# Designing a minibinder against a TnsD-family protein

The binder covers a mostly helical, arginine-rich surface with a short loop running through it. That surface belongs to a gammaproteobacterial protein containing the C-terminal domain of the Tn7 transposition protein TnsD.

Target sequence: MHGIKLNLKPKQLNENLKQRIIRLARLGVHRLRISQVCRIGIGSIEQVIASVSGLVEWRKQCHWESKRRCYRVQVQRYRQRCPDALRRDIKADCNAAFFWLYMNDSDWLELALPPPTAARVRR

Starting binder, 68 residues in three helices: QLSDEEIQEGLEELFLEYRDPDLSSKENAERAVAIFLERYGAASPRAQKVIRDFVNMMAALDDEDEDD

Predicted complex (target, then binder):
Amino acid sequence: MHGIKLNLKPKQLNENLKQRIIRLARLGVHRLRISQVCRIGIGSIEQVIASVSGLVEWRKQCHWESKRRCYRVQVQRYRQRCPDALRRDIKADCNAAFFWLYMNDSDWLELALPPPTAARVRR
Amino acid sequence: QLSDEEIQEGLEELFLEYRDPDLSSKENAERAVAIFLERYGAASPRAQKVIRDFVNMMAALDDEDEDD
């Protein structure tokens, strides 16, 4: 005891800590926050994340979904504040959100924007 | 009686199990909290803090400034 404890804690503790890192990572929690919570260096957090099949891609998807929701809210709030805004006003005043949604979530963006200004019809 | 860690781990498991990709991280966390409270009843003030901290942690992922 002193050693001893005994009890099989060294292996369970290591596996328990690794699983805690993996759980937080699967939630999408930023690496710096995982490092702070678990008191483990960011390099080790990255190694654990990389060791789990599909987790890097899963985290990218989680962060993508968070960004999608964040940008959708920016456009929605702008339209609530400025109900007479045209598409060009939204494009100018919510520029990053507009272009990201145009590239990544265009079906939603089309429904969320006011109708386009009438274009001249060519004959 | 659940410890703070047990509450947090339960919320994390429910978040992953019931996650909807069309909802924000905050909305998914609130769903996990609703399921948790339905199963375990009213939360003490200490448990309410753990729950609030969980929701705030997940809501931060919806902010564009906190990219990895």

All structures and outcomes here are model predictions, and experiments might show something different. Substitutions are always in the binder, and each variant is compared with the baseline, the best design so far.

## Helices 1 and 3

The first variant is Q8E/E12I/M57L. In helix 1, binder Q8 grazes target L24, while E12 forms a salt bridge with target R23 and rests on L27. In helix 3, binder M57 lies against target V29. True or false: this variant binds less tightly than the starting design.

Prediction: False; it binds more tightly and becomes the baseline. Binder E8 pairs with target R20 and R23, I12 packs against target R23 and L27, and L57 contacts target V29 and R33. Matching charge to charge and hydrocarbon to hydrocarbon plausibly helps, though the credit cannot be divided here.

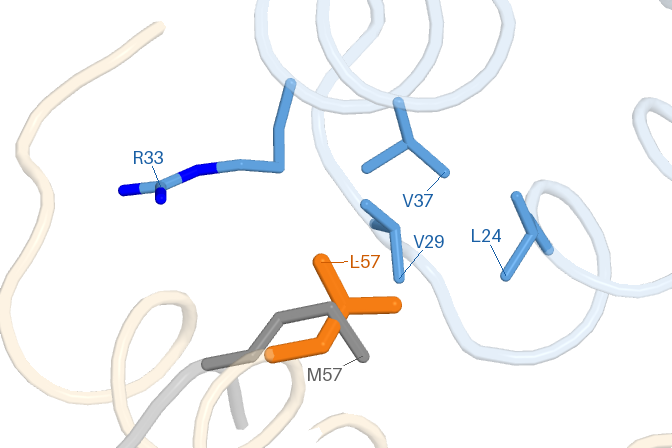
M57L beside target L24, V29, R33 and V37, with the old side chain gray, the new one orange and target residues blue. Each close-up shows one of several predicted models, with close polar atoms joined by dashes; the text counts only contacts that most of the models share.

E13D shortens a helix 1 acid that pairs with target R26. Is it likely to make the binder stickier?

Prediction: No, binding is likely unchanged, and the baseline stays. D13 makes no lasting contact. Binder D65 gains a salt bridge to target K67, while the binder loses its E5 bridge to target R23, its D62 bridge to R69 and its L16 packing on R26. The bridge from position 13 seems dispensable.

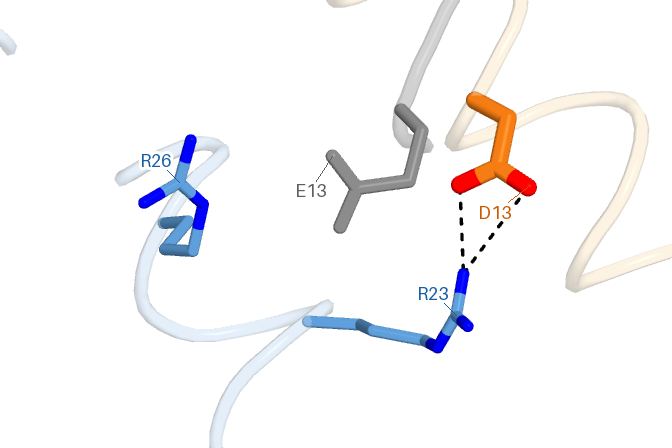
E13D with target R23 and R26.

F54E replaces a helix 3 ring that only brushes target L27. Does this variant retain less affinity than the baseline?

Prediction: Yes, it retains less, and is set aside. E54 does form a salt bridge with target R20, but binder R19 now sits near the like charge of target R69, and binder E5 and L23 lose their links to the target. Placing a charge near the nonpolar L27 may cost more than the bridge returns.

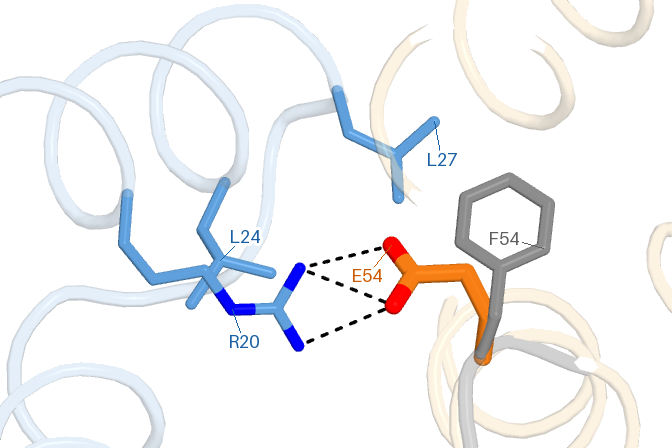
F54E with target R20, L24 and L27.

E13F/L23A/L57F/E66V alters binder E13, paired with target R26; loop residue L23, which has a backbone hydrogen bond with target R69; L57, against target V29 and R33; and tail residue E66, against target H30. Would you call the result a stronger or weaker binder?

Prediction: Much weaker, so the baseline stands. The model cannot place this binder reliably. A ring may crowd position 57, but any of the four changes could be responsible.

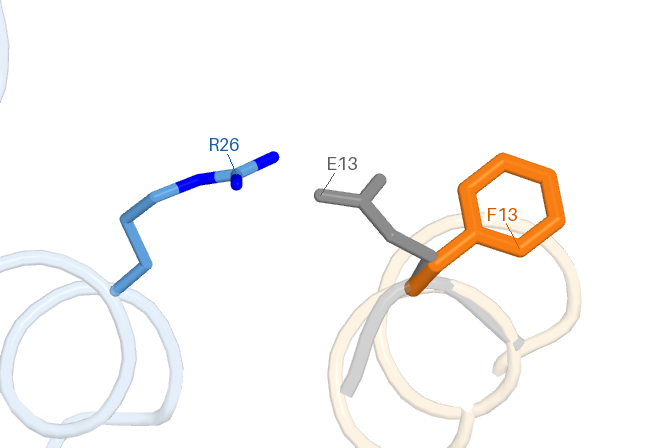
E13F near target R26, overlaid on the baseline pose.

## The tail, the loop and the adjoining helix

D68F puts a ring on the binder's last residue, which only skims target R31. True or false: this variant binds less tightly than the baseline.

Prediction: False; binding is roughly equal, and D68 stays. F68 makes a backbone hydrogen bond with target R31, while binder D62 loses its bridge to target R69. A mobile chain end may simply tolerate very different side chains.

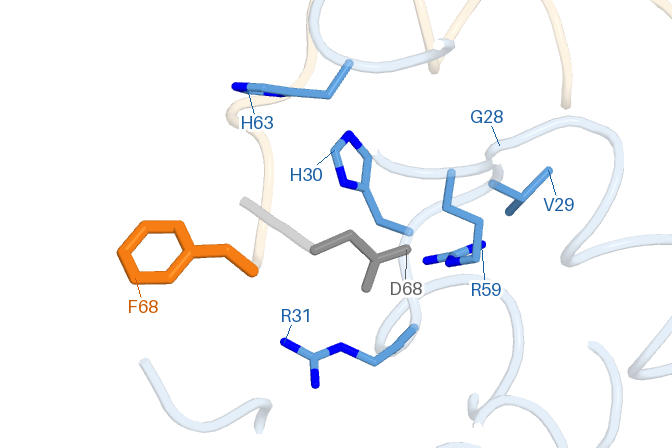
D68F with target G28, V29, H30, R31, R59 and H63.

I12E/F15G/E17D/S24T changes helix 1 and the loop after it. Binder I12 lies on target R23 and L27, and F15 also on L27. Binder E17 has no regular partner, and S24 lightly touches target R69. Is this likely to make the binder stickier?

Prediction: No, likely far less sticky, and the variant is dropped. No dependable binding arrangement emerges. Stripping nonpolar cover from target L27 is a plausible cause, and glycine also tends to destabilize helices, but the effects are not separated.

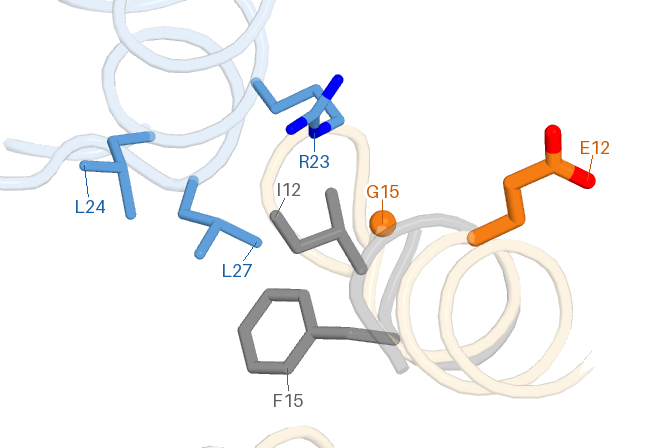
I12E and F15G near target R23, L24 and L27, overlaid on the baseline pose.

P21A replaces a loop proline that has only glancing contact with target E65, R68 and R69. Does this variant retain less affinity than the baseline?

Prediction: Yes, far less, so P21 stays. The complex becomes too uncertain to read, which such light contacts do not explain. Proline restricts the backbone, so it may hold the loop in a shape that suits the target.

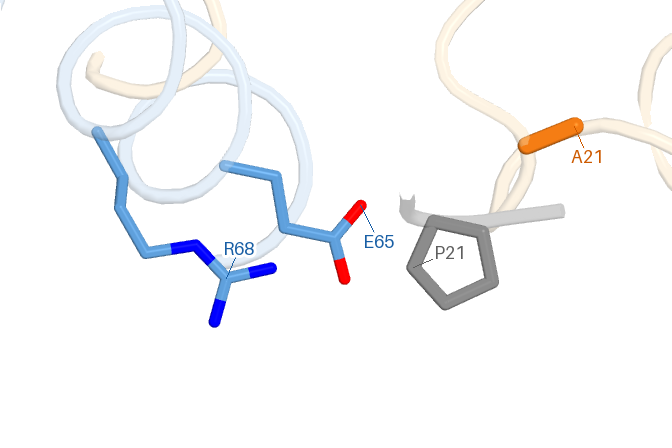
P21A near target E65 and R68, overlaid on the baseline pose.

## The helical face

L57V shortens the helix 3 side chain that lies against target V29 and R33. Would you call the result a stronger or weaker binder?

Prediction: Much weaker, with no trustworthy pose, and L57 is kept. Valine has less reach than leucine or the original methionine, and its branching next to the backbone suits a helix less well. Being hydrophobic is apparently not enough here.

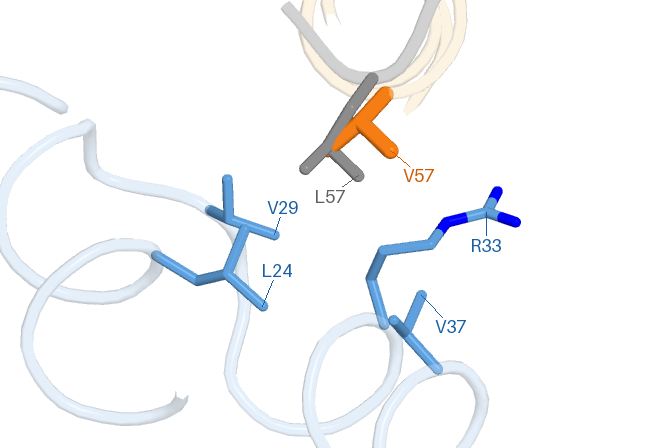
L57V with target L24, V29, R33 and V37.

E8H replaces the helix 1 glutamate that pairs with target R20 and R23. True or false: this variant binds less tightly than the baseline.

Prediction: True, far less tightly, and E8 remains. The binder's position on the target becomes uncertain. Histidine is mostly neutral and cannot offer these arginines a negative charge, which suggests that the acid matters in this baseline.

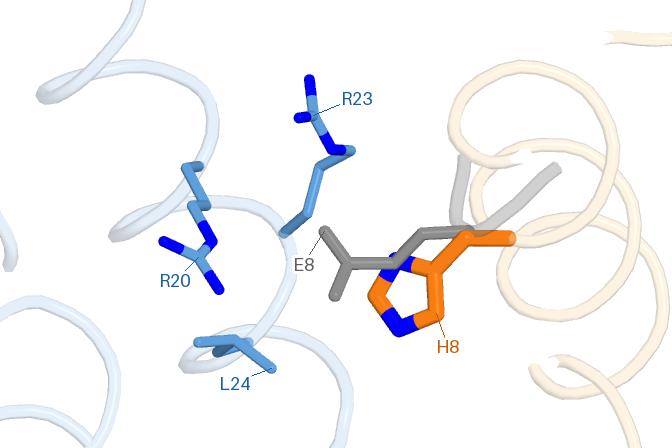
E8H with target R20, R23 and L24.

E8M/L57M/L61D changes the same glutamate, restores methionine against target V29 and R33, and replaces binder L61, which rests on target G28 and H30. Is this likely to make the binder stickier?

Prediction: No, likely much less sticky, so none of it is kept. The model finds no convincing complex. Losing the acid at position 8 fits the E8H result, although the helix 3 changes may contribute too.

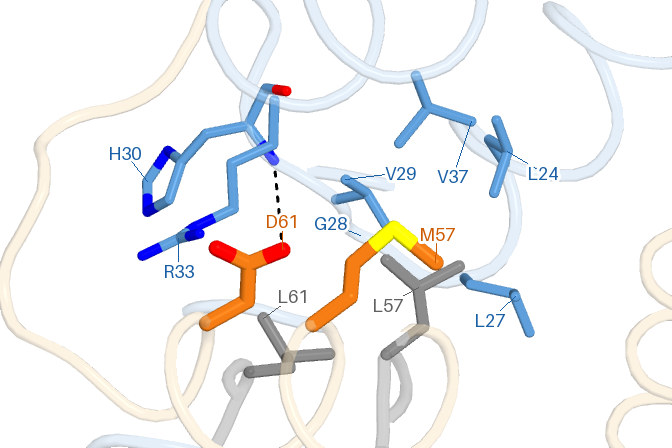
L61D and L57M with target L24, L27, G28, V29, H30, R33 and V37.

E9K/R19Y/S25D/E66D alters binder E9, lying along target R23; R19, paired with target E65; S25 in helix 2, just touching target R69; and E66, against target H30. Does this variant retain less affinity than the baseline?

Prediction: Yes, far less, and it is discarded. Its docking is unresolved. K9 would bring positive charge near target R23, and Y19 cannot form a salt bridge with target E65, but neither can be singled out.

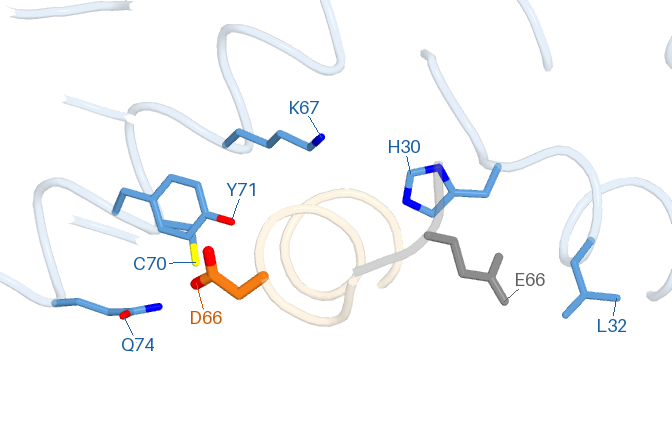
E66D near target H30, L32, K67, C70, Y71 and Q74, overlaid on the baseline pose.

E9I changes only position 9, where glutamate lies along target R23 without a salt bridge in this baseline. Would you call the result a stronger or weaker binder?

Prediction: Stronger, and it becomes the baseline. I9 packs against the same arginine. An arginine has a hydrocarbon stem beneath its charged tip, and isoleucine probably suits that stem better, with neighboring binder acids available for the charge.

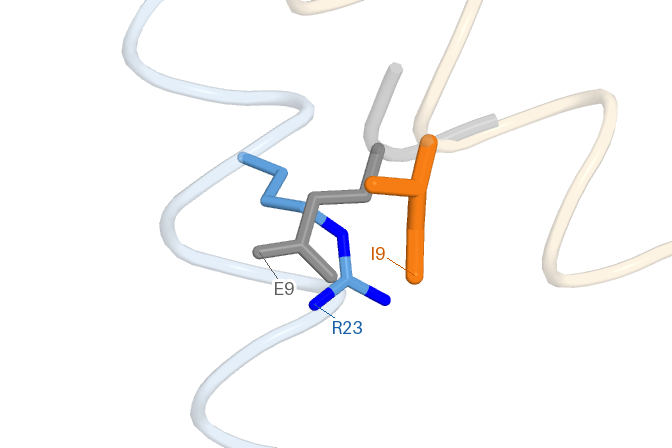
E9I with target R23.

## Loop and tail side chains

R19E reverses the charge of a loop residue that rests on target W58 and pairs with target E65. True or false: this variant binds less tightly than the baseline.

Prediction: True, much less tightly, so R19 stays. No reliable pose is found. Glutamate would probably repel target E65 and cover the tryptophan less well. Even on a largely positive surface, the nearest partner's charge appears to count most.

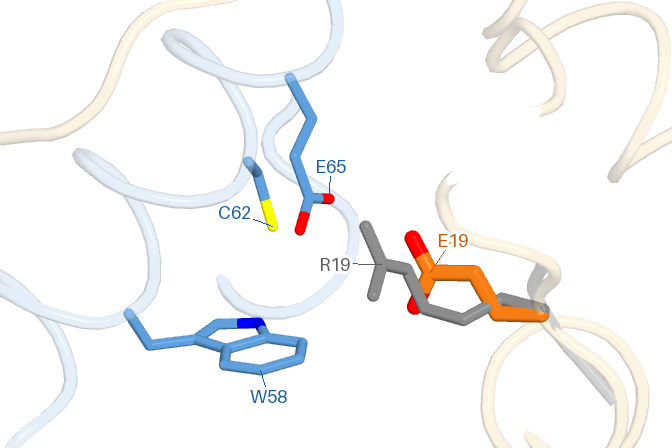
R19E near target W58, C62 and E65, overlaid on the baseline pose.

L23Y enlarges a loop residue that now makes only slight contact with target R69. Is it likely to make the binder stickier?

Prediction: No, likely far less sticky, and L23 is retained. The model cannot settle on a complex, and the old contact does not explain why. Tyrosine may crowd the interface or disturb the loop's own packing.

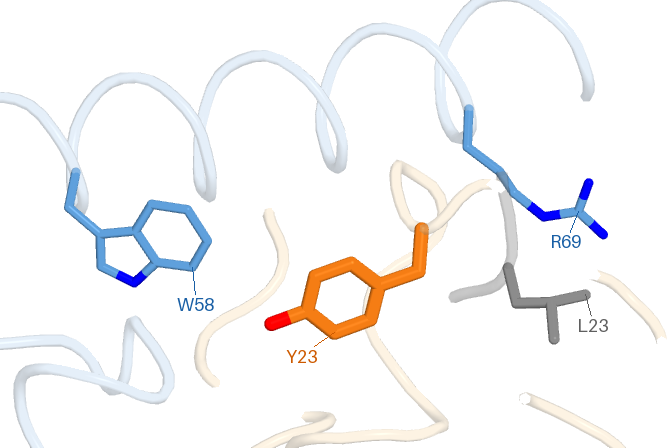
L23Y near target W58 and R69, overlaid on the baseline pose.

E66L replaces a tail glutamate that, in this baseline, packs against and hydrogen bonds with target H30 and R31, and forms salt bridges with R31 and R59. Does this variant retain less affinity than the baseline?

Prediction: No, it holds more, and becomes the baseline. L66 has no persistent target contact, while binder S24 now settles against target R69. The contacts do not readily account for the gain. The tail's polar bonds may be worth less than they appear.

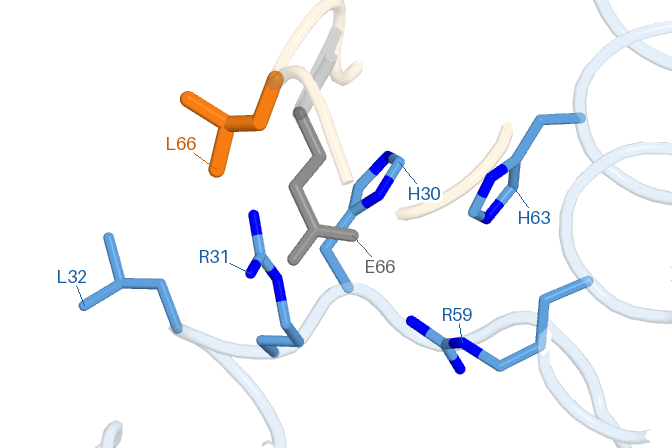
E66L with target H30, R31, L32, R59 and H63.

## Around target L27, H30 and R69

I12E, on its own, restores the original glutamate where isoleucine lies against target R23 and L27. Would you call the result a stronger or weaker binder?

Prediction: Much weaker, so I12 stays. The binder adopts a different pose, with E12 pairing with target R33. This isolates position 12 and suggests that its nonpolar packing helps hold the present arrangement.

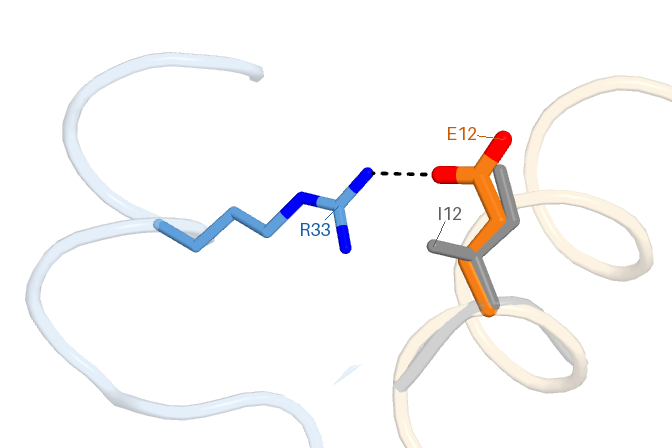
I12E with target R33, the baseline binder overlaid on the variant's pose.

G10K/L61Q/E64N/L66E changes binder G10 and L66, neither in lasting contact with the target; L61, against target G28 and H30; and E64, paired with target R33. True or false: this variant binds less tightly than the baseline.

Prediction: False; it binds more tightly and becomes the baseline. Q61 hydrogen bonds to the backbone of target G28 and H30 and packs against V29 and H30. Binder M58 also gains contact with target V29. Binder N64 and E66 only brush target H30, and K10 stays out of contact. Glutamine may suit the target loop's exposed backbone, and lysine may steady helix 1, but no single change can claim the gain.

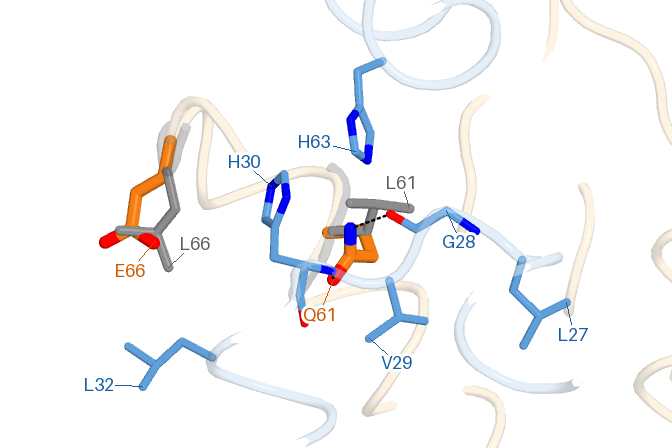
L61Q and L66E with target L27, G28, V29, H30, L32 and H63.

S24N enlarges the loop serine that sits against target R69. Is it likely to make the binder stickier?

Prediction: No, likely less sticky, and S24 is kept. N24 only grazes the arginine, and binder D62 loses its salt bridge to it. A small side chain probably lets the loop approach more closely.

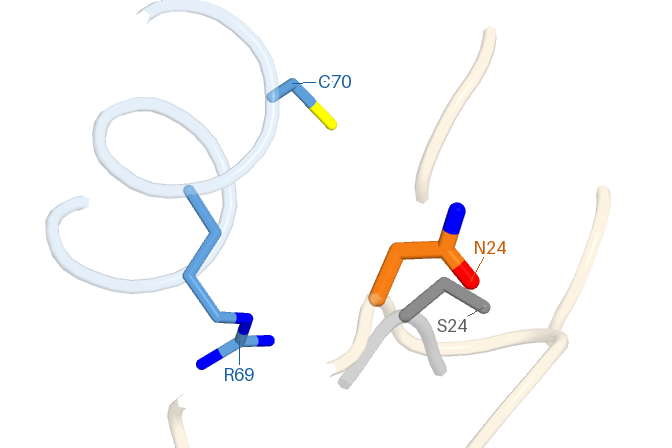
S24N with target R69 and C70.

L16H replaces a helix 1 leucine lying against target R26 and L27. Does this variant retain less affinity than the baseline?

Prediction: Yes, it retains less, and L16 stays. H16 touches the same residues, but binder M58 loses contact with target V29. A flat, polar ring is probably a poorer match for leucine and an arginine's stem.

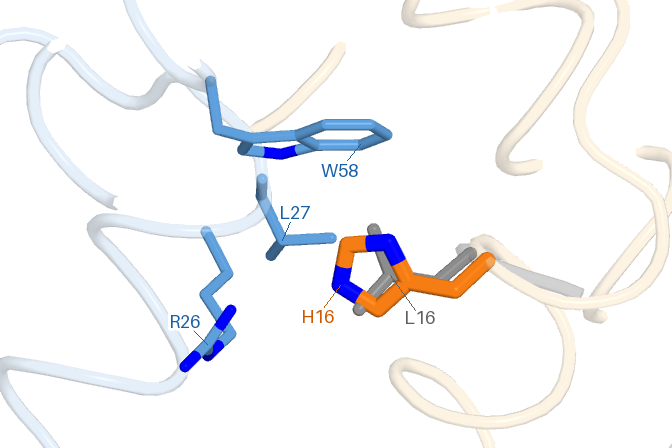
L16H with target R26, L27 and W58.

## The whole interface

The best design carries Q8E/E9I/G10K/E12I/M57L/L61Q/E64N, with position 66 back at glutamate. It is predicted to bind far better than the starting design, and its modelled interface is well defined.

Final binder: QLSDEEIEIKLIELFLEYRDPDLSSKENAERAVAIFLERYGAASPRAQKVIRDFVNLMAAQDDNDEDD

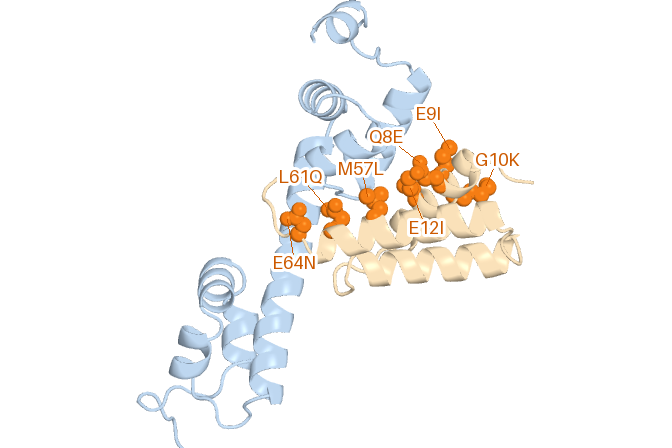
The final complex, with the target pale blue, the binder pale orange and side chains that differ from the start as orange spheres.

The predictions favor a nonpolar center. Binder I12, F15, L16 and M58 gather on target L27, I9 and I12 lie along target R23, and L57 and M58 meet target V29. Around this center they favor well-placed charges: binder E8 toward target R20, and binder R19 toward target E65 and W58. The binder's loop does best with P21, L23 and a small S24. Q61 offers hydrogen bonds to the backbone of target G28 and H30, though it is only tested alongside other changes.

The predictions argue against polar replacements at binder positions 12, 16 and 54, valine at 57, losing the acid at 8, an acid at 19, alanine at 21, and larger side chains at 23 or 24. Position 13 tolerates a shorter acid and the tail accepts some very different side chains, so salt bridges there appear less important than close packing at the center.